# Designing a nanobody against a phage XkdN-like protein

The target is a phage XkdN-like protein from Peptostreptococcaceae, possibly a single domain of it.

Target sequence: MARNMEVITIEDILKRKEFFKNKKKEIKKLYVKSIDACIVVEKPDKELLFDVQEMDEEFADSYLVYECLKEPNLHSPEVLEAFKDKIKEPTDILFEIFDTFEVADIARKLVAMSGYDGVEEVEELKK

Starting nanobody, numbered sequentially along the chain: DVQLQASGGGSVQAGGSLRLSCVASQNTNNFYWMGWYRQVPGSQRERVALIYKDLILYAGSVEGRFTISRDNAKNSIYLQMNNLKPEDSAVYYCRAFRLRPYWGQGTQVTVSS

Folding the sequences together gives this model.
């Protein structure tokens, strides 16, 4: 409903330790229309985001999604073995399940989970 | 700035063995995955073997005959090739991936009847 417009204090932070711990480990359930099913992704950590920003564009989205996708588990030996003749490297398996732009869309959701556009300026204070 | 140096190719009779080596310019733990690929002129490179974390993938045509291994202390991966067949003749490349793919120079393997 209404936003809290008070300035956060160190005391507030310390009282809310569990909230901040959980904020780092957020997971989300996403619906994928083309397969009429949901997937589960985990919020990328900052090291993964820095790596992805340094990657060549053709690998960035697929690597980000591959590392953050928790369900289905595409890292399992059984799944990789089942697709071994259709993939040249592990991230190729995403394109056996998802359309190209679905991978890009999931990647954008993962970046958004990391706080993109989450900060707004409020009324300026007059001198 | 990553360099991969492949070696160990050569000529051998069918049924013979060769061991390929690939030395990386940095610790092999720094790569997300590494592997061996091969190419016959006029074709695309095909994956022969790949190490990804604790997982190893082989092409069906080499399974049971080839073994990929890694020695992080020497910054190296290896491909032990046993019971070689003429159809294994190709240029063999090592590949490593971290942020982008890196390729070694090829090493020629020639298997005669």

All structures and binding effects here come from computation, not measurement.

## 1. L57->F + F97->L

Problem: The binder's L57, in CDR2, rests on target L80, and its F97, in CDR3, on target F59. How does L57->F + F97->L bind compared with the starting design?

Solution: It is predicted to bind far more weakly, so the starting design stays. No reliable pose emerges, and we cannot assign blame to either substitution.

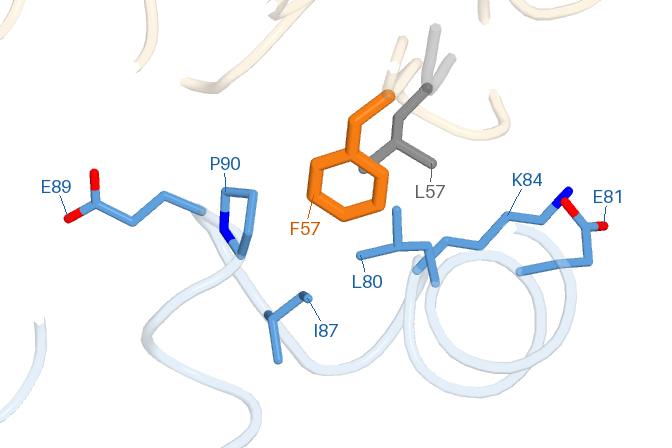
L57->F near target L80, K84 and I87, with the old side chain gray, the new one orange and target residues blue. Only one of the repeated predictions is pictured each time, with dashes for its possible hydrogen bonds; the text goes by what most predictions agree on, which may be fewer bonds.

## 2. L50->F + Y52->F

Problem: In CDR2, L50 touches target E89 and P90, while Y52 lies against target Y66, H75 and P90 and hydrogen-bonds to H75. Up, down or flat: binding after L50->F + Y52->F?

Solution: Up, by prediction, and both substitutions carry forward. F52 keeps the packing without the hydrogen bond, and F50 adds target I87. Binder L57 gains target K84 and I87, though binder R98 loses its salt bridge to target D51. Fuller nonpolar packing probably helps, but the credit belongs to the pair.

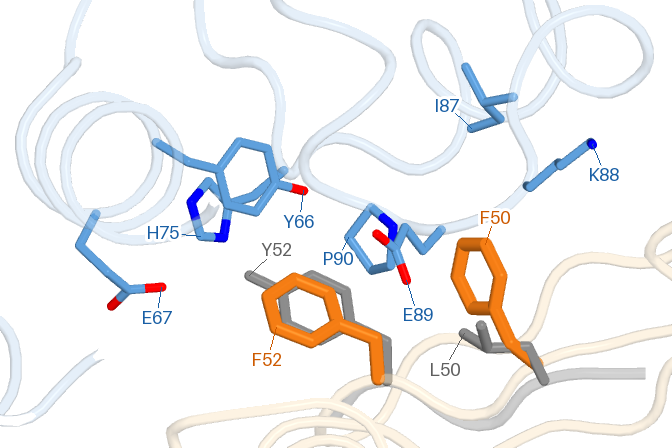
L50->F + Y52->F near target Y66, H75, I87, E89 and P90.

## 3. L99->Y

Problem: L99, in CDR3, sits against target D51 and M55. Would you call the result of L99->Y a stronger or weaker binder?

Solution: Much weaker in the model than the best design so far, so leucine stays. The variant has no dependable pose; perhaps a rigid ring is too bulky here.

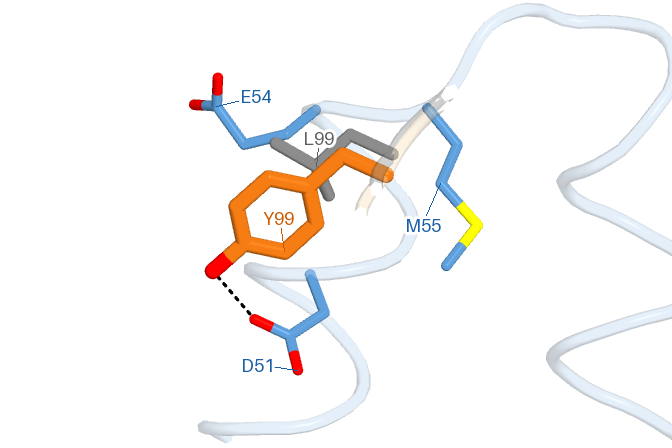
L99->Y near target D51, E54 and M55.

## 4. L57->I + P101->Q

Problem: Binder L57 now spans target L80, K84 and I87, and P101, in CDR3, touches target F59. How does binding shift, if at all, with L57->I + P101->Q?

Solution: Predicted binding shifts sharply downward, and neither is kept. Q101 still meets F59, but I57 reaches only L80, and binder W33 loses target Y63 and T91. Thinner packing and a loop freed from proline's restraint could both contribute.

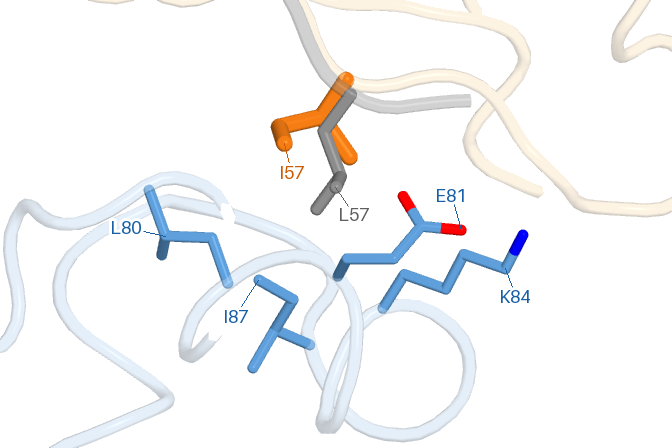
L57->I near target L80, E81, K84 and I87.

## 5. L99->N

Problem: Return to binder L99, against target D51 and M55. How does L99->N bind compared with the best design so far?

Solution: It is expected to bind more weakly and is set aside. N99 forms a backbone-to-backbone hydrogen bond with target D56 but gives up both of leucine's contacts. Since tyrosine also fares poorly, this site seems to prefer a medium-sized nonpolar side chain.

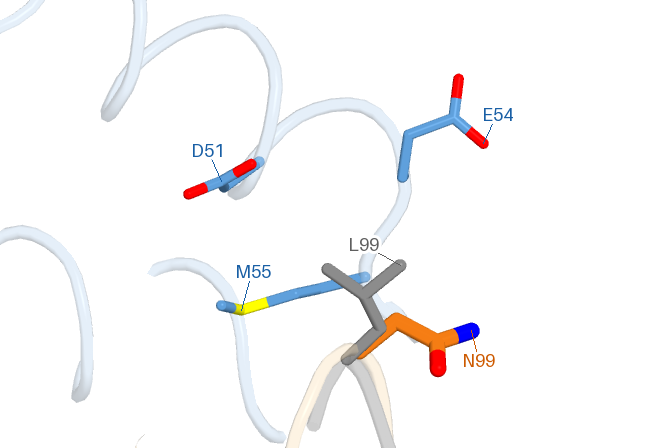
L99->N near target D51, E54 and M55.

## 6. F97->Y

Problem: Binder F97 leans on target F59. Up, down or flat after F97->Y?

Solution: Far down in the prediction, so phenylalanine remains. Y97 still touches F59, and the contacts do not explain the drop. One possibility is that the added hydroxyl is shielded from water without finding a partner.

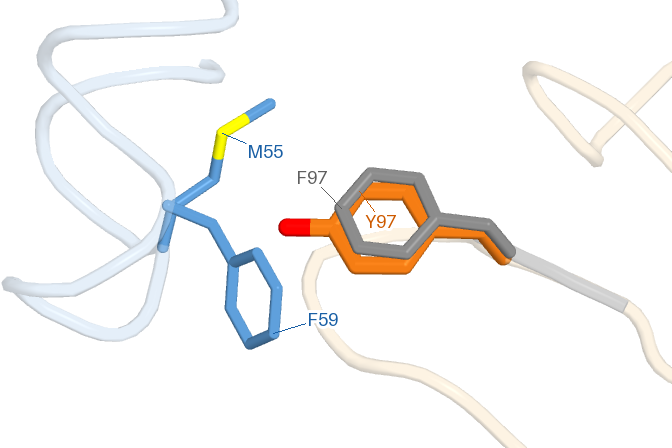
F97->Y near target M55 and F59.

## 7. F52->W + L57->I

Problem: Binder F52 contacts target Y66, H75 and P90, and binder L57 contacts target L80, K84 and I87. Does F52->W + L57->I make a stronger or weaker binder?

Solution: A much weaker one, as computed, and both are dropped. The model finds no convincing pose. Tryptophan may crowd its site, but this design cannot separate the two effects.

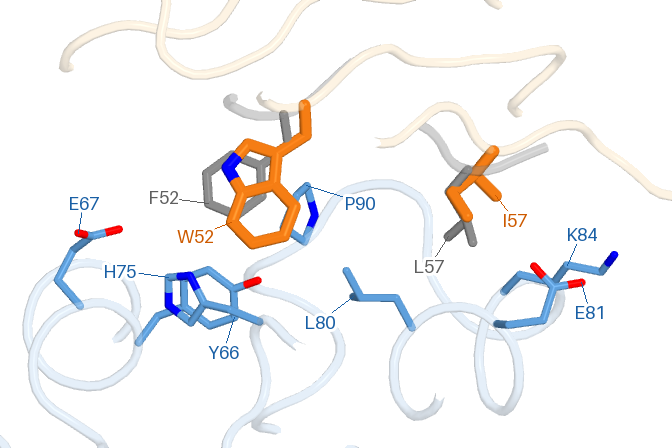
F52->W + L57->I near target Y66, H75, L80, K84 and P90.

## 8. L57->I

Problem: Take binder L57 by itself, on target L80, K84 and I87. How does binding shift with L57->I?

Solution: It shifts downward in the model, so leucine stays. I57 retains only L80, probably because branching next to the backbone puts its bulk in the wrong place. The drop is smaller than in designs 4 and 7, suggesting that P101->Q and F52->W each add a cost.

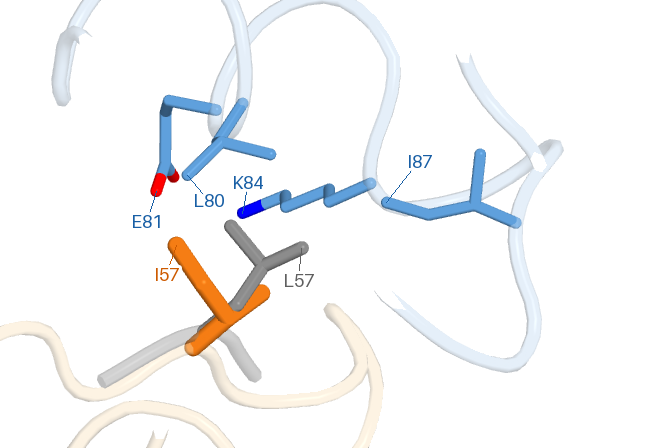
L57->I near target L80, E81, K84 and I87.

## 9. T28->I

Problem: T28, in CDR1, has no lasting contact with the target. How does T28->I bind compared with the best design so far?

Solution: It is predicted to bind about the same and is not adopted. I28 makes no lasting contact either, so its extra nonpolar surface presumably goes unused.

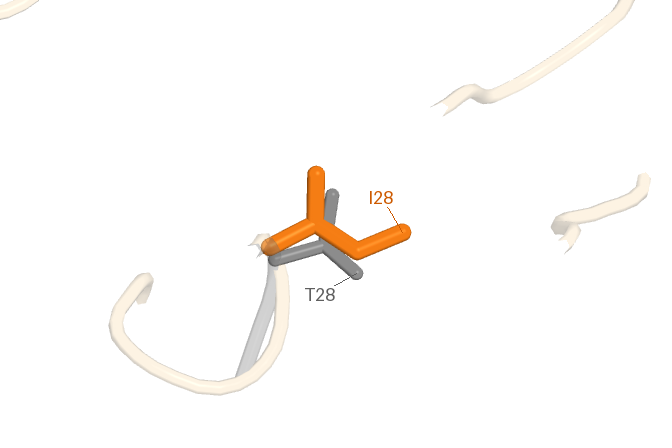
T28->I, with no target residue near enough to draw.

## 10. Y32->R

Problem: Y32, in CDR1, hydrogen-bonds to target D51 and touches target M55 and Y63. Up, down or flat after Y32->R?

Solution: Essentially flat, by prediction, and tyrosine stays. R32 forms a salt bridge with D51 and both touches and hydrogen-bonds to Y63, but loses M55. The trade appears even, perhaps because charges must shed water to pair.

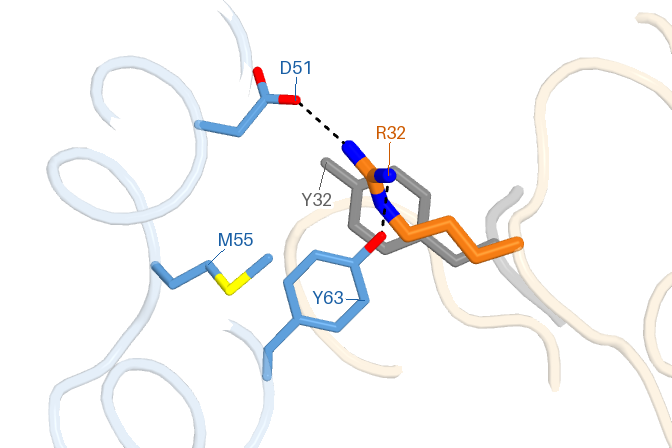
Y32->R near target D51, M55 and Y63.

## 11. L55->I

Problem: L55, in CDR2, touches target P77. Would you call L55->I stronger or weaker?

Solution: Stronger, as modelled, and it becomes the best design so far. I55 reaches both P77 and L80 on the target, while binder K53 gains a hydrogen bond to target H75 and binder L57 adds target E81. The early branch that seems awkward at position 57 apparently fits here.

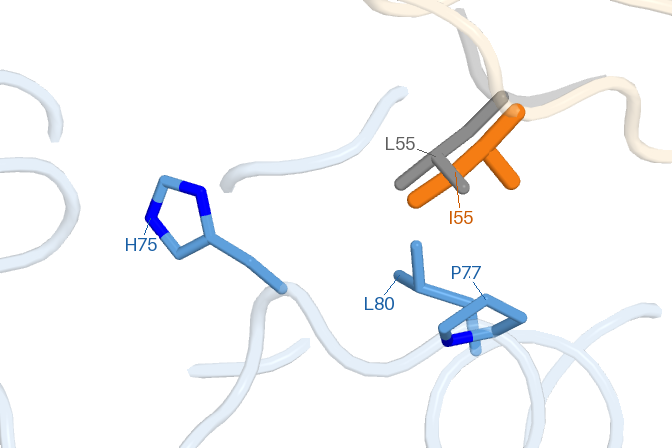
L55->I near target H75, P77 and L80.

## 12. I55->T

Problem: Binder I55 now covers target P77 and L80. How does binding shift with I55->T?

Solution: Predicted binding hardly shifts, and isoleucine is retained. T55 keeps L80, loses P77 and hydrogen-bonds to the backbone of target H75. Threonine shares isoleucine's early branch, and its new bond may offset the lost packing.

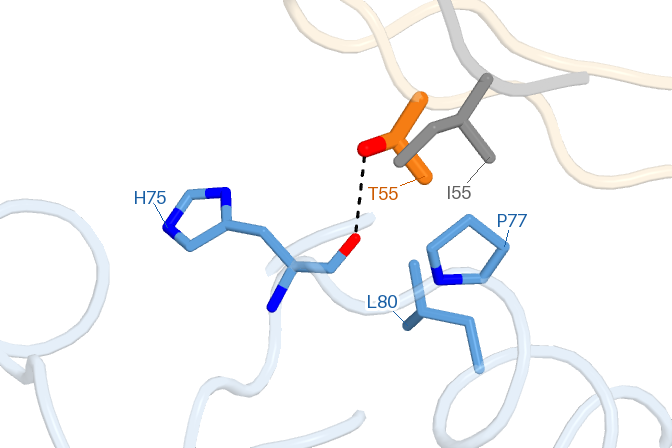
I55->T near target H75, P77 and L80.

## 13. L57->T

Problem: Binder L57 lies across target L80, E81, K84 and I87. How does L57->T bind compared with the best design so far?

Solution: It is computed to bind more weakly and is discarded. Like isoleucine here, T57 touches only L80. Leucine's branch, one carbon farther out, seems necessary to reach the other residues.

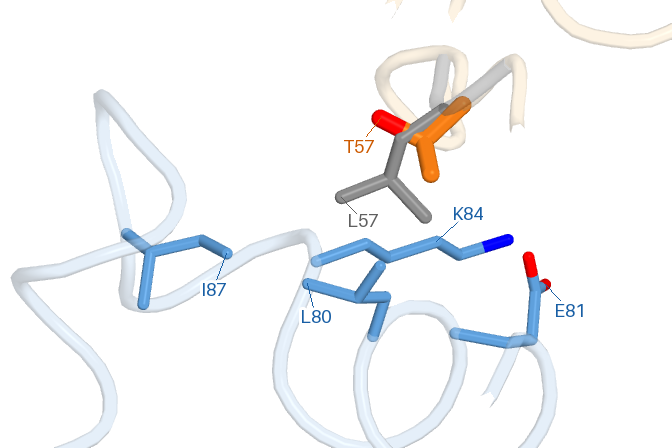
L57->T near target L80, E81, K84 and I87.

## 14. W33->K

Problem: W33, in CDR1, contacts target Y63, E89, P90 and T91 and hydrogen-bonds to E89. Up, down or flat after W33->K?

Solution: Steeply down in the prediction, with no trustworthy pose, so lysine is not kept. Although it could in principle pair with E89, a flexible charged chain probably cannot replace a flat ring against P90.

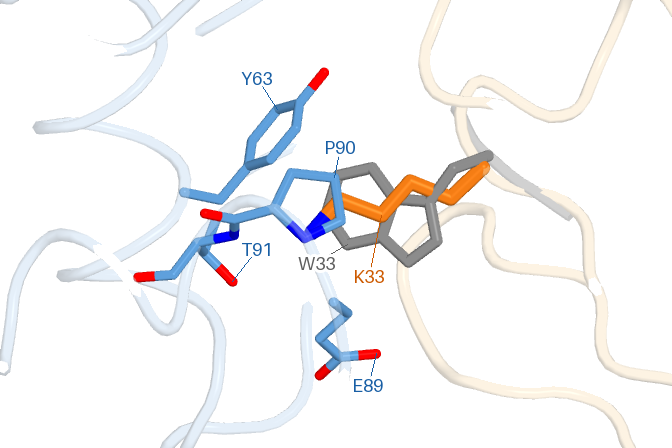
W33->K laid onto the earlier design's pose, near target Y63, E89, P90 and T91.

## 15. F50->V + L57->I

Problem: Binder F50 covers target I87 through P90, and binder L57 covers target L80, E81, K84 and I87. Is F50->V + L57->I stronger or weaker?

Solution: Far weaker, as modelled, and neither carries forward. V50 only grazes target K88, I57 keeps just L80, and framework hydrogen bonds to target K88 and D85 disappear. Together the substitutions probably leave this patch underfilled.

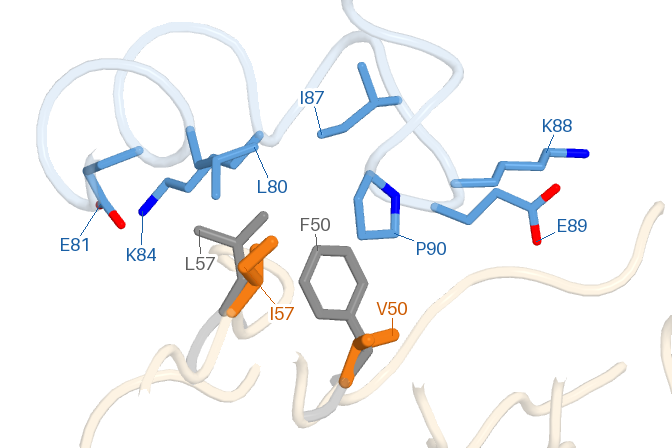
F50->V + L57->I near target L80, K84, I87, K88, E89 and P90.

## 16. W33->F

Problem: Consider binder W33 again, touching target Y63, E89, P90 and T91, with its hydrogen bond to E89. How does binding shift with W33->F?

Solution: It shifts upward in the model, giving a new best design so far. F33 touches only E89 and P90 and lacks the hydrogen bond, so the contacts do not explain the gain. Given lysine's result, a ring may matter here, with the smaller one fitting more easily.

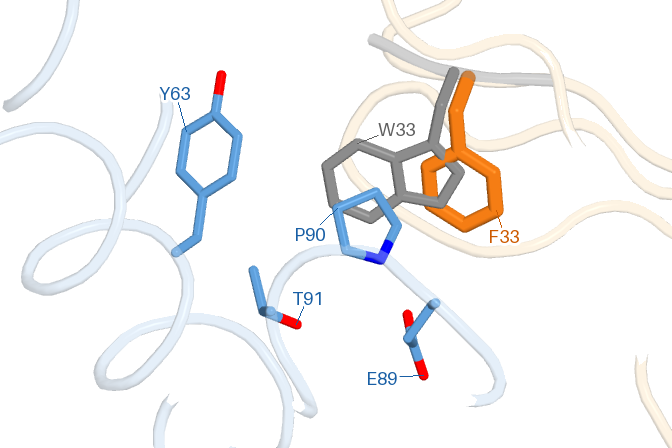
W33->F near target Y63, E89, P90 and T91.

## 17. F50->L

Problem: Binder F50 rests on target I87, E89 and P90. How does F50->L bind compared with the best design so far?

Solution: It is predicted to bind more weakly, so phenylalanine stays. L50 misses I87, and binder L57 loses target E81, K84 and I87. This reversal isolates half of design 2 and suggests that the ring both fills space and supports L57.

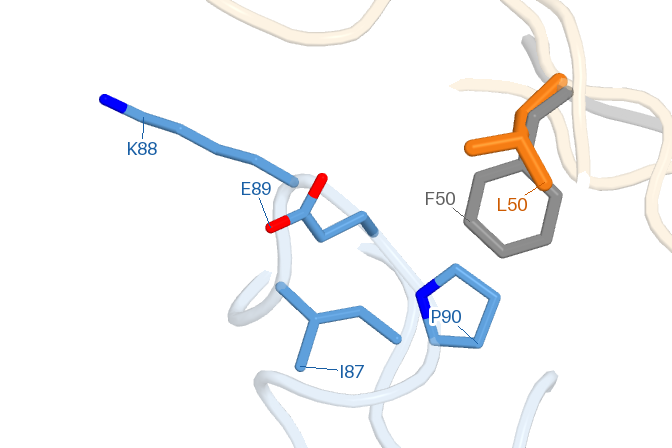
F50->L near target I87, K88, E89 and P90.

## 18. K53->Q + F97->L

Problem: K53, in CDR2, hydrogen-bonds to target H75, and binder F97 contacts target M55 and F59. Up, down or flat after K53->Q + F97->L?

Solution: Far down, by prediction, without a credible pose, and both are dropped. F97->L also appears in design 1, which makes it a suspect, but it is never tested alone.

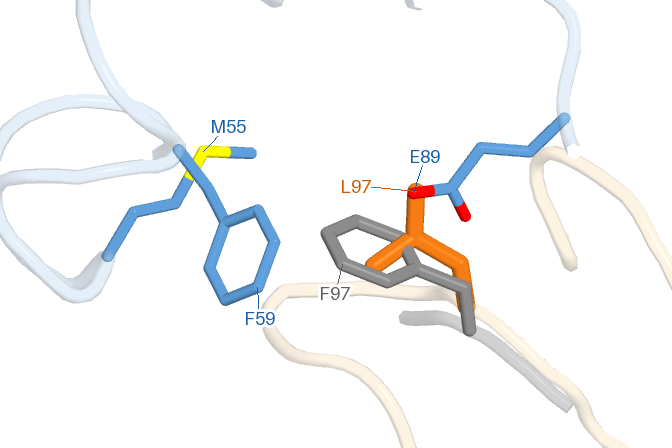
F97->L near target M55, F59 and E89.

## 19. Y32->K + L57->F

Problem: Binder Y32 now touches target Y63 and E67, hydrogen-bonding to E67, and binder L57 spans target L80, E81, K84 and I87. Is Y32->K + L57->F stronger or weaker?

Solution: Much weaker, as computed, with no reliable pose, and neither is kept. Position 32 tolerates arginine, and L57->F also features in design 1, so crowding at 57 is plausible but unproven.

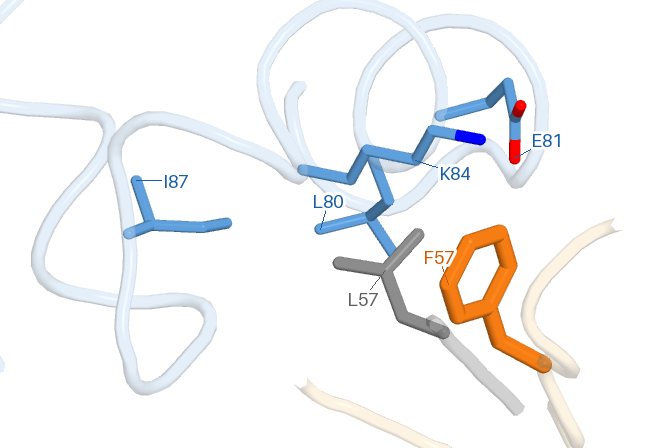
L57->F near target L80, E81, K84 and I87.

## What this target wants

The best design overall is design 16, carrying W33->F + L50->F + Y52->F + L55->I. It is predicted to bind far better than the start, with a confidently modelled interface.

Final sequence: DVQLQASGGGSVQAGGSLRLSCVASQNTNNFYFMGWYRQVPGSQRERVAFIFKDIILYAGSVEGRFTISRDNAKNSIYLQMNNLKPEDSAVYYCRAFRLRPYWGQGTQVTVSS

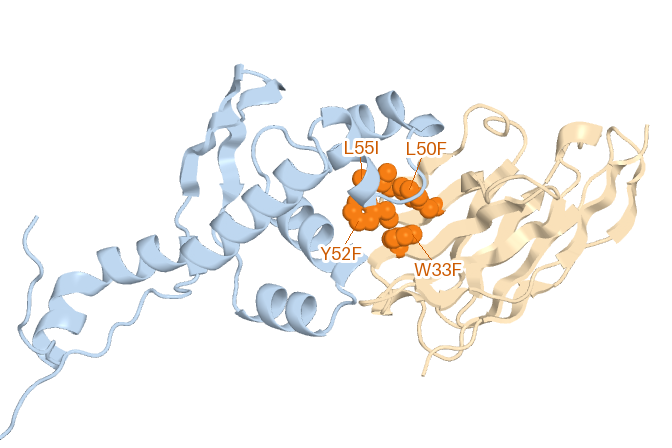
The final complex, with the target pale blue, the binder pale orange and side chains that differ from the start as orange spheres.

The predictions favor phenylalanines at binder positions 33, 50 and 52 around target P90, although F52 is never tested alone. Beside them, target L80 is best served by leucine at binder position 57 and an early-branching isoleucine or threonine at 55. In CDR3, they favor keeping F97 and P101 against target F59, and L99 against target M55.

Polar contacts complete the modelled interface, largely untested: binder R95, R98 and E63 pair with target E89, D51 and K84, and framework Y37, R45 and R47 hold the target's K84 to K88 stretch. Binder position 32 accepts tyrosine or arginine, and isoleucine at 28 makes little difference.

In the binder, the predictions argue against lysine at 33, smaller side chains at 50, early branching at 57, tyrosine at 97, and tyrosine or asparagine at 99. Overall, they favor well-fitted nonpolar shapes over extra bulk or extra hydrogen bonds.